# A nanobody interface with a Bacillota NUDIX hydrolase

Target, a NUDIX family hydrolase from Bacillota (possibly one domain of it): MEEMDSKNFEEKTMKRNELFHGNIIDFVVDDVSLPNGKMATRELVFHHGAVAIMAVDDQERMVFVWQFRKPLEKMTLEIPAGKIDPGEEQTPERTAKRELEEETDFQADHWEEVVGMYSTPGFSNEFLTIYWAEQLHKAKHPLAADDDEFLSVVALTLAEAKNEIAKGTICDAKTIYAVTYWELRMLKGR

Starting nanobody (VHH): QVQLQESGGGLVQAGGSLRLSCAASERLGRRYKMGWFRQAPGREREFLAQIYWSDGDTYYAESVKDRTTISRDNAKNTVYLEMNNLNADDTGIYFCAAKIRPRSSDYGTLEYWGQGTQVTVSS

A model of the two together, with the target as the first chain:
């Protein structure tokens, strides 16, 4: 069997054409040389990363949020998630705790990292860290008494969440993963 | 629309300290992140420190973290910057900024900037 050496697959960036520098993403087109010496282009999106939270209450329900996804032009039901700010890439759990509170008005007393994943490595380096959070309680927010902001928050049982996948209401990769992981976790804890 | 007003700038001797204030014109919500930046002549604007309005968590630029403190007073809608042991490289215009952290569905952000306050460090 031939040894797999990454040098045989590496693409060398010859020129990086920076097309857009935004607050959230950078979009570039790289001119690359392939291992066979030919030239190609690569359309790339750089991202500081994201977090998502599987937050489970004391009634064995997971917290989801309704949101409008502009690229899809529709509402989706998803686990709470947020973007990592530049400079916070090394402390994703701090971002996750903040995002849970800001998205849902919940805090949690127990946190576990479940998995890290590249969301769409074919063109983006977005790295998503997914956490499990339990022992939920309402946060105290003297300055954040904006109740209308949380009207989109729902808590579902595992069976209800699986039904939302079947209906296509839950349709993003991280949330489908979360429901599947949740089912596995419940089966193992019997 | 949030308006930000910096104060506390001026002439400071080398080795001294500065304390800047930034008052917001209205109540800041939980998704606000407040920050301080500076711009020396001929240089790009440089991040110094930030504070999350929701939980008070702070982050500092590595170059200044040992001598810099950011803090807030939620009741006064005011953020503060304290920096010690100043030197000539600290001369510049100091800006307060407020950024609304996007929800997971948003791929954009809203920013508000103050007009800046001049800090000059004499040798």
């Amino acid at each position: 069997m031939e040894e797999m050496d990454s040098k045989n697959f590496e693409e060398k960036t010859m020129k990086r054409n920076e097309l857009f520098h935004g607050n959230i993403i950078d979009f570039v087109v790289d001119d690359v040389s392939l291992p066979n010496g030919k030239m190609a282009t690569r359309e790339l999106v750089f991202h500081h990363g994201a977090v998502a939270i599987m937050a489970v209450d004391d009634q064995e329900r997971m917290v989801f949020v309704w949101q409008f996804r502009k690229p899809l032009e529709k509402m989706t039901l998803e686990i709470p998630a947020g973007k990592i700010d530049p400079g916070e890439e090394q402390t994703p759990e701090r971002t996750a705790k903040r995002e849970l509170e800001e998205e849902t008005d919940f805090q949690a007393d127990h946190w576990e990292e479940v998995v890290g994943m590249y969301s769409t490595p074919g063109f983006s380096n977005e790295f998503l860290t997914i956490y499990w959070a339990e022992q939920l309680h309402k946060a105290k927010h003297p300055l954040a008494a904006d109740d209308d902001e949380f009207l989109s928050v729902v808590a579902l049982t595992l069976a209800e969440a699986k039904n939302e996948i079947a209906k296509g209401t839950i349709c993003d990769a991280k949330t489908i993963y979360a429901v599947t992981y949740w089912e596995l976790r419940m089966l193992k804890g019997r | 629309q949030v308006q930000l007003q910096e104060s506390g700038g001026g002439l400071v001797q080398a080795g001294g300290s500065l304390r800047l204030s930034c008052a917001a014109s209205e109540r800041l919500g939980r998704r606000y992140k407040m920050g301080w930046f500076r711009q020396a002549p001929g240089r790009e604007r440089e991040f110094l420190a930030q504070i999350y309005w929701s939980d008070g968590d702070t982050y500092y630029a590595e170059s200044v973290k040992d001598r810099t403190t950011i803090s807030r007073d939620n009741a006064k809608n005011t953020v503060y910057l304290e920096m010690n042991n100043l030197n000539a490289d600290d001369t510049g215009i100091y800006f307060c900024a407020a950024k609304i952290r996007p929800r997971s569905s948003d791929y954009g952000t809203l920013e508000y900037w103050g007009q800046g306050t001049q800090v000059t460090v004499s040798s």

The site spans the target's helical residues from Arg94 to Glu103, the loop from His141 to Glu149, and strand and loop residues including Asn23, Ile24, Gln67 and Asp85. Numbering is sequential along each chain and follows no antibody scheme. All structures and binding outcomes here are computed predictions, not measurements.

## The binder's CDR3 and CDR2

The variant with lysine in place of Ile100, in CDR3, is a stronger predicted binder than the starting design, which has no reliable pose. Lys100 lies against the target's Asp146 and Asp148 and forms salt bridges with both, probably anchoring the loop as a neutral isoleucine cannot. The change is carried forward.

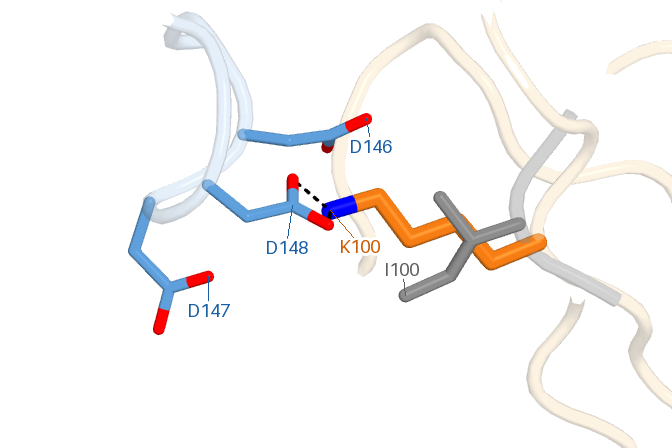
Lysine in place of Ile100 near target Asp146, Asp147 and Asp148, with the old side chain gray, the new one orange and target residues blue. In every panel, a dashed line is a polar contact in that particular model; the text counts only contacts that most of the models share.

Phenylalanine in place of Ser54, in CDR2, is a large predicted loss for binding. The serine hydrogen-bonds to target Glu102, whereas the variant has no dependable pose. A bulky ring without a hydroxyl may fit poorly in these surroundings.

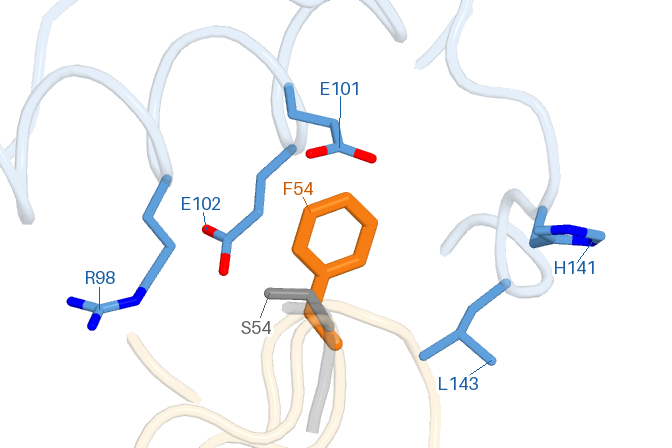
Phenylalanine in place of Ser54, with target Arg98, Glu101, Glu102, His141 and Leu143.

With glycine in place of Ser105, in CDR3, predicted binding is about the same as for the best design so far. Packing against target Gln67 gives way to a glancing contact with Arg69, and the binder's Arg103 and Ser104 lose hydrogen bonds. These contacts appear dispensable in this pose, although the serine is retained.

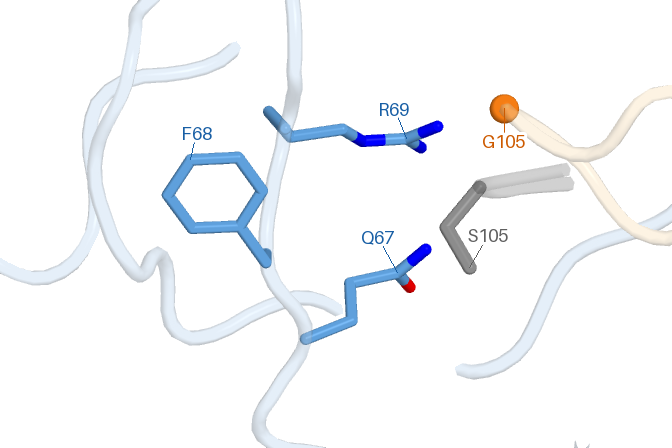
Glycine in place of Ser105, with target Gln67, Phe68 and Arg69.

With valine in place of Thr58, in CDR2, the binder is expected to grip about as tightly as the best design so far. Both residues hydrogen-bond to target Arg94 through the backbone, which probably explains why the hydroxyl can be spared. The change is not kept.

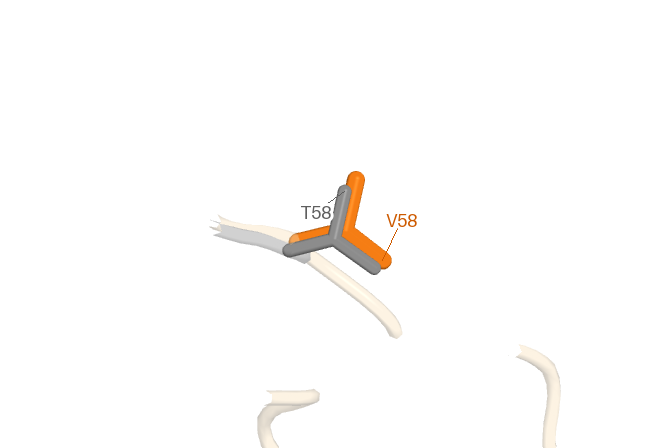
Valine in place of Thr58, with no target residue close enough to draw.

## Contacts around the target's helical face

The design with tyrosine in place of Arg30 (CDR1) and lysine in place of Arg101 (CDR3) is a weaker predicted binder than the best so far. Tyr30 keeps a hydrogen bond to the backbone of target Glu102 but loses the arginine's salt bridges to Asp105 and Glu149. Lys101 still pairs with target Glu99 and Glu102, while sitting near the like-charged Arg98. Either change could be responsible.

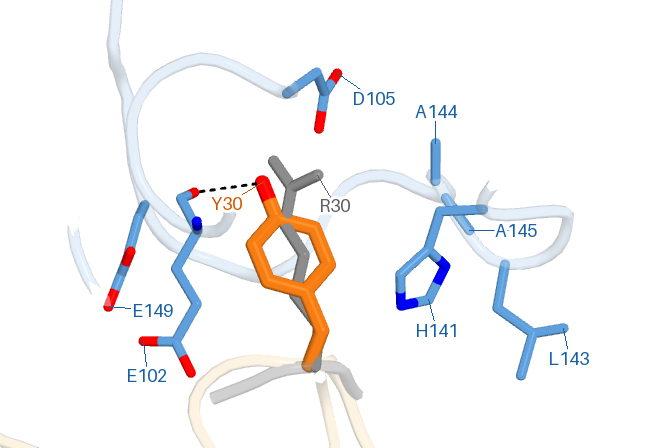
Tyrosine in place of Arg30, with target Glu102, Asp105, His141, Leu143 and Glu149.

Serine in place of Asp57, in CDR2, is a predicted loss for binding. The aspartate forms salt bridges with target Arg94 and Arg98, and without it the pose becomes uncertain. This basic patch seems to need a negative partner.

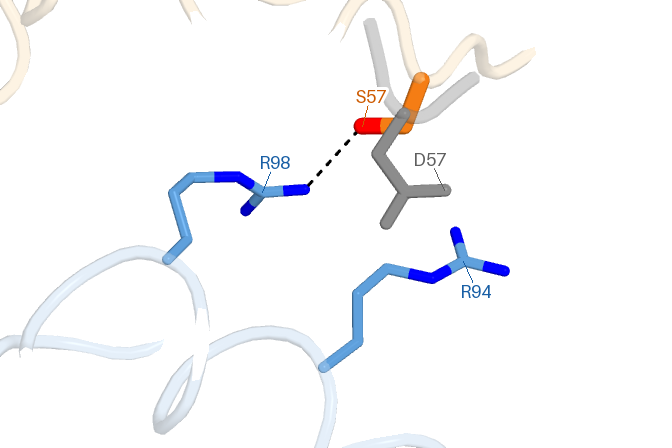
Serine in place of Asp57, with target Arg94 and Arg98.

With methionine in place of Tyr32, in CDR1, modelled binding is essentially unchanged. The tyrosine only grazes target Asp146 and the methionine makes no lasting contact, suggesting a peripheral position, though CDR3 sheds some contacts too. Tyr32 stays.

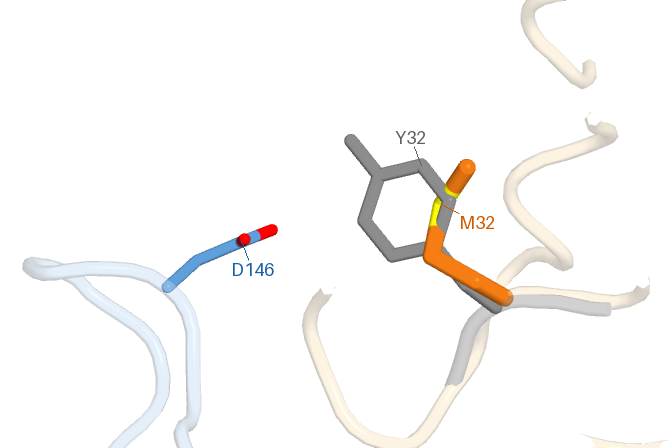
Methionine in place of Tyr32, with target Asp146.

Once serine stands in place of Asp55, in CDR2, the binder is expected to hold the target more loosely than the best design so far. Serine still rests against target Arg98 but cannot form a salt bridge, and the binder's Gln50 and Tyr59 lose hydrogen bonds to target Glu88 and Thr91. Little seems to compensate for these losses.

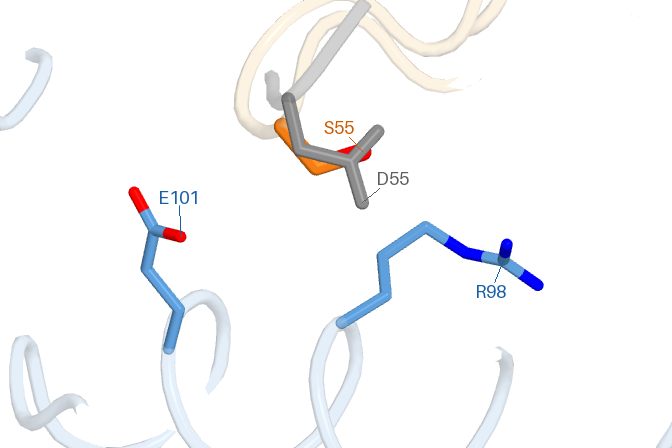
Serine in place of Asp55, with target Arg98 and Glu101.

The variant with prolines in place of Arg31 (CDR1) and Thr109 (CDR3) is a much weaker predicted binder, with no reliable pose. Arg31 forms salt bridges with target Glu99 and Glu102, while Thr109 merely brushes Asn23. Lost charge is a plausible cause, but either proline could also distort its loop.

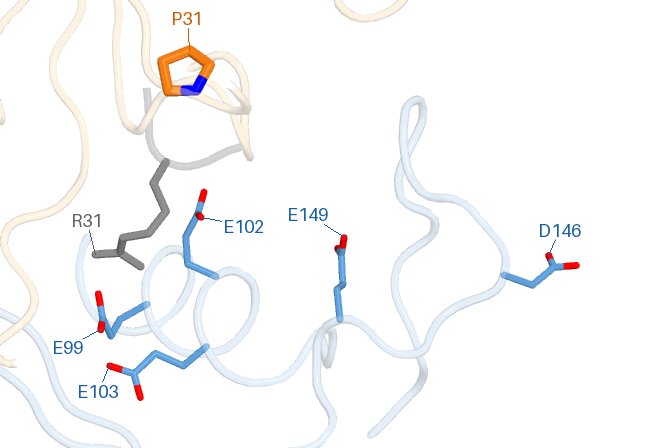
Proline in place of Arg31, with target Glu99, Glu102, Glu103, Asp146 and Glu149.

Tyrosine in place of Ser54, together with serine in place of Arg103 in CDR3, is a computed loss for binding. Tyr54 trades the hydrogen bond to target Glu102 for packing against Glu101, Glu102, Pro142 and Leu143. Ser103 loses the arginine's backbone hydrogen bond to target Lys83 and its packing against Leu151. The two effects cannot be separated.

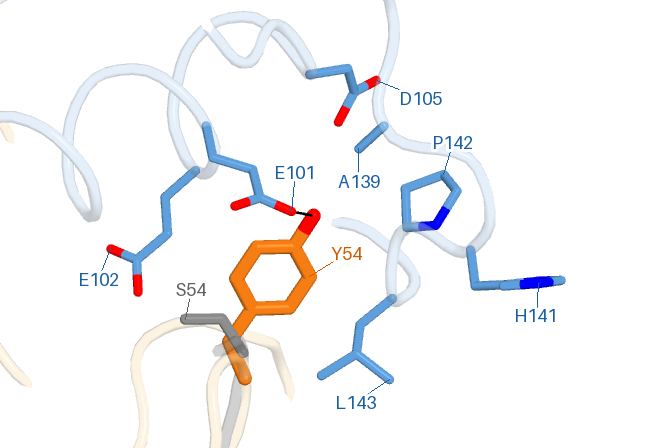
Tyrosine in place of Ser54, with target Glu101, Glu102, His141, Pro142 and Leu143.

With threonine in place of Lys33, in CDR1, predicted binding is far weaker than for the best design so far. The lysine forms a salt bridge with target Asp85, which a short, neutral threonine cannot replace. The variant has no settled pose, suggesting that this pair helps position the binder.

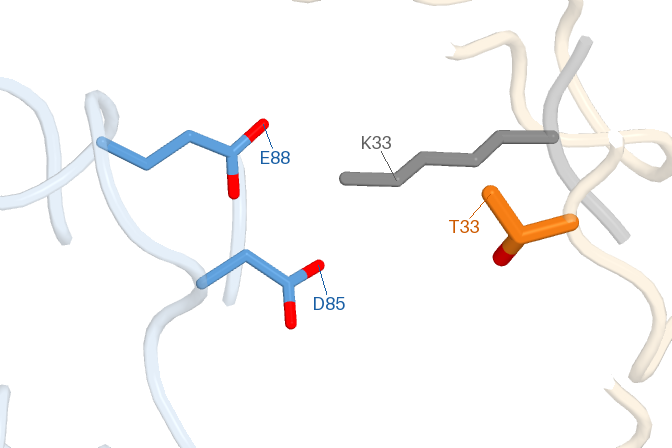
Threonine in place of Lys33, with target Asp85 and Glu88.

With tyrosine in place of Ser54 and histidine in place of Thr109, the binder is expected to grip more loosely than the best design so far. The serine's hydrogen bond to target Glu102 and the threonine's light touch on Asn23 give way to an uncertain pose, so the contacts cannot show which change is responsible.

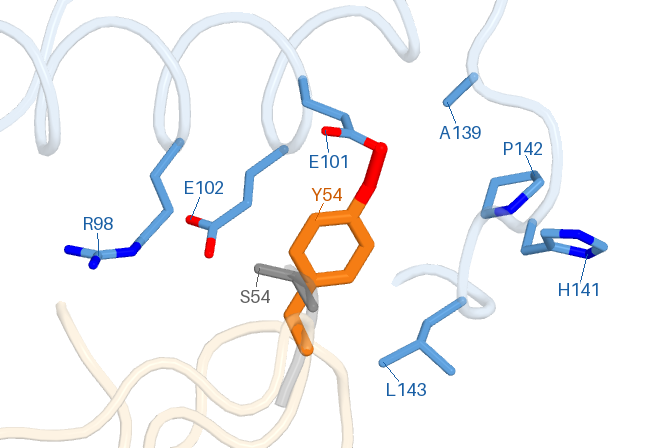
Tyrosine in place of Ser54, with target Arg98, Glu101, Glu102, His141 and Leu143.

The design with phenylalanine in place of Ser54 and threonine in place of Asp55 is a stronger predicted binder than the best so far. The pose shifts, and the Glu102 hydrogen bond and Arg98 salt bridge give way to packing: Phe54 against target Glu101, Glu102, His141 and Leu143, and Thr55 against Arg98 and Glu101. The binder's Tyr59 gains a hydrogen bond to target Arg94, while its Arg30 loses packing.

Phenylalanine alone was strongly unfavorable, so the ring apparently depends on its neighbor, perhaps through the shifted pose. Threonine alone is untested. Both changes are carried forward.

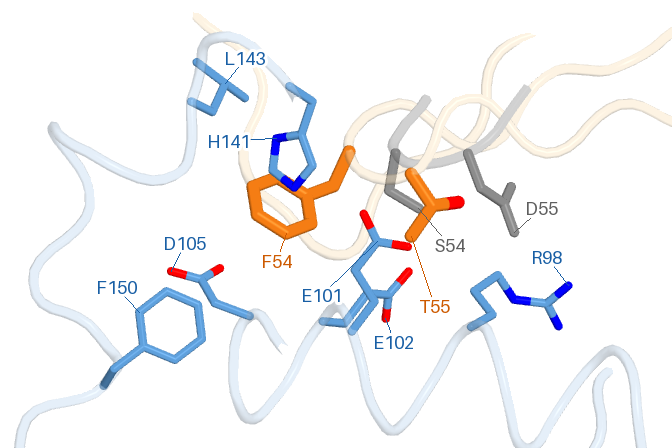
Phenylalanine and threonine in place of Ser54 and Asp55, with target Arg98, Glu101, Glu102, His141 and Leu143.

## CDR3 beside the target's Asn23 and Gln67

Alanine in place of Tyr107 is a predicted gain for binding. The tyrosine has no lasting target contact, and the alanine only skims target Phe20 and Asn23. Elsewhere, the binder's Arg103 gains a hydrogen bond to target Gln67, Ser105 packs against Ile24, and the Lys33 salt bridge to Asp85 returns. Removing the ring may let CDR3 settle closer. The change is kept.

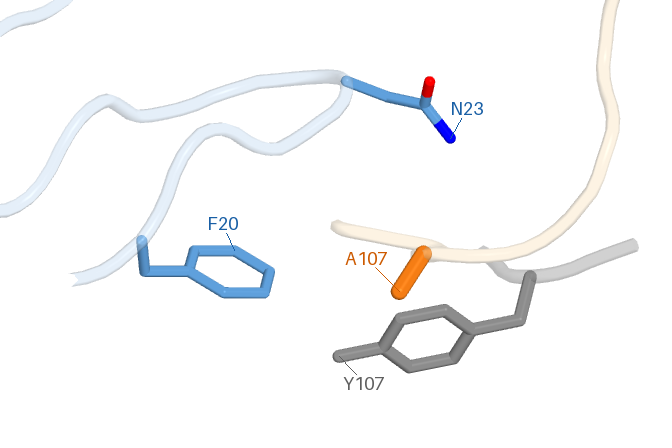
Alanine in place of Tyr107, with target Phe20 and Asn23.

With glycine in place of Ser105 on this new background, modelled binding is weaker than for the best design so far. Position 105 loses its packing against target Ile24, the binder's Arg103 loses contact with Lys83 and Leu151, and its Asp106 loses a backbone hydrogen bond to Asn23. The same change was neutral earlier, so the serine's value probably depends on how the loop sits.

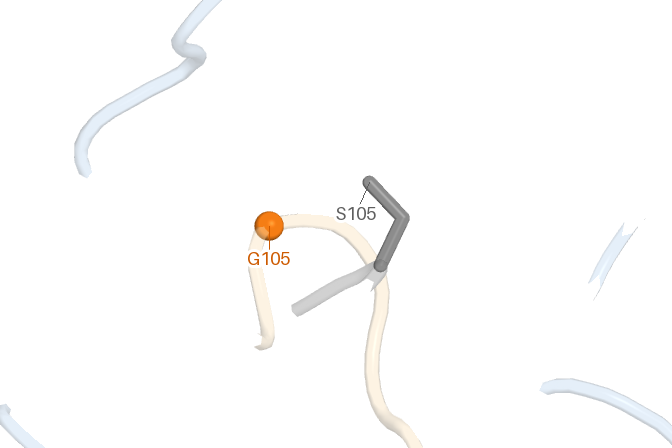
Glycine in place of Ser105, with the old binder laid onto the new pose and no target residue close enough to draw.

Once leucine stands in place of Arg103, the binder is expected to grip far more loosely than the best design so far. The arginine forms a salt bridge with target Glu103, hydrogen-bonds to Gln67 and, through backbone, to Lys83 and Glu149, and packs against Leu151. Leucine only grazes Gln67, Glu103 and Phe150, and other CDR3 contacts disappear. Length and charge both seem to matter, consistent with the earlier design containing Ser103.

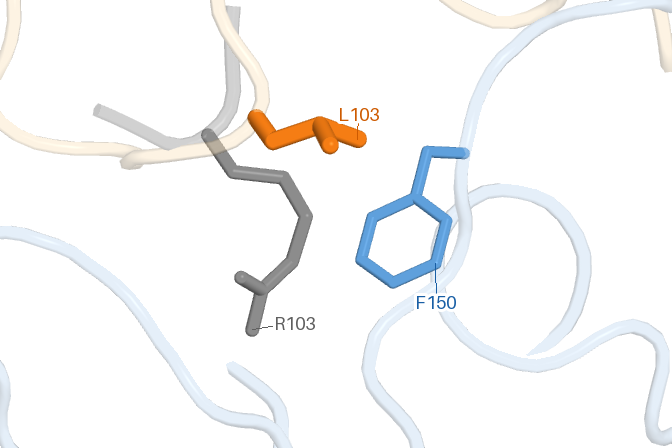
Leucine in place of Arg103, with the old binder laid onto the new pose and target Phe150 drawn.

## The whole interface

The best design overall carries Phe54, Thr55, Lys100 and Ala107. Its predicted binding is far better than that of the starting design, and its modelled interface is moderately confident.

Final sequence: QVQLQESGGGLVQAGGSLRLSCAASERLGRRYKMGWFRQAPGREREFLAQIYWFTGDTYYAESVKDRTTISRDNAKNTVYLEMNNLNADDTGIYFCAAKKRPRSSDAGTLEYWGQGTQVTVSS

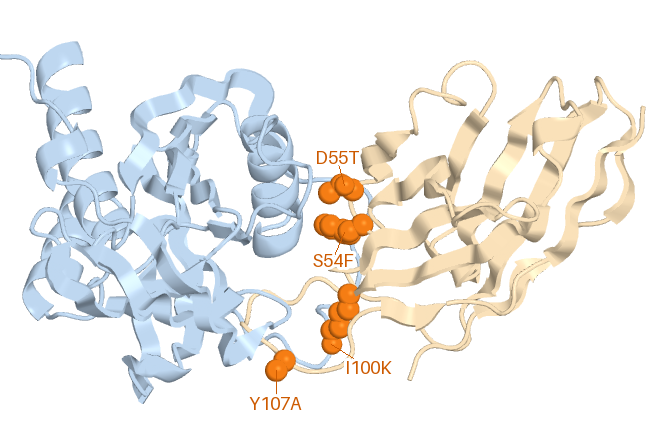
The final complex, with the target pale blue, the binder pale orange and side chains that differ from the start as orange spheres.

The predictions favor long, positive side chains facing this target's acidic residues: binder Lys100 at Asp148, Lys33 at Asp85 and Arg103 at Glu103. The binder's Arg30, Arg31 and Arg101 add further salt bridges, though none was changed alone. The target's Arg94 and Arg98 call for the opposite charge, supplied by Asp57.

In CDR2, the predictions favor Phe54 against target His141 and Leu143, but only when accompanied by Thr55. In CDR3, they favor a small residue at 107, with serine retained at 105. Positions 32 and 58 tolerate the replacements tried. The changes to avoid are those that remove charge at 33, 57 or 103, or that introduce Phe54 or Ser55 alone.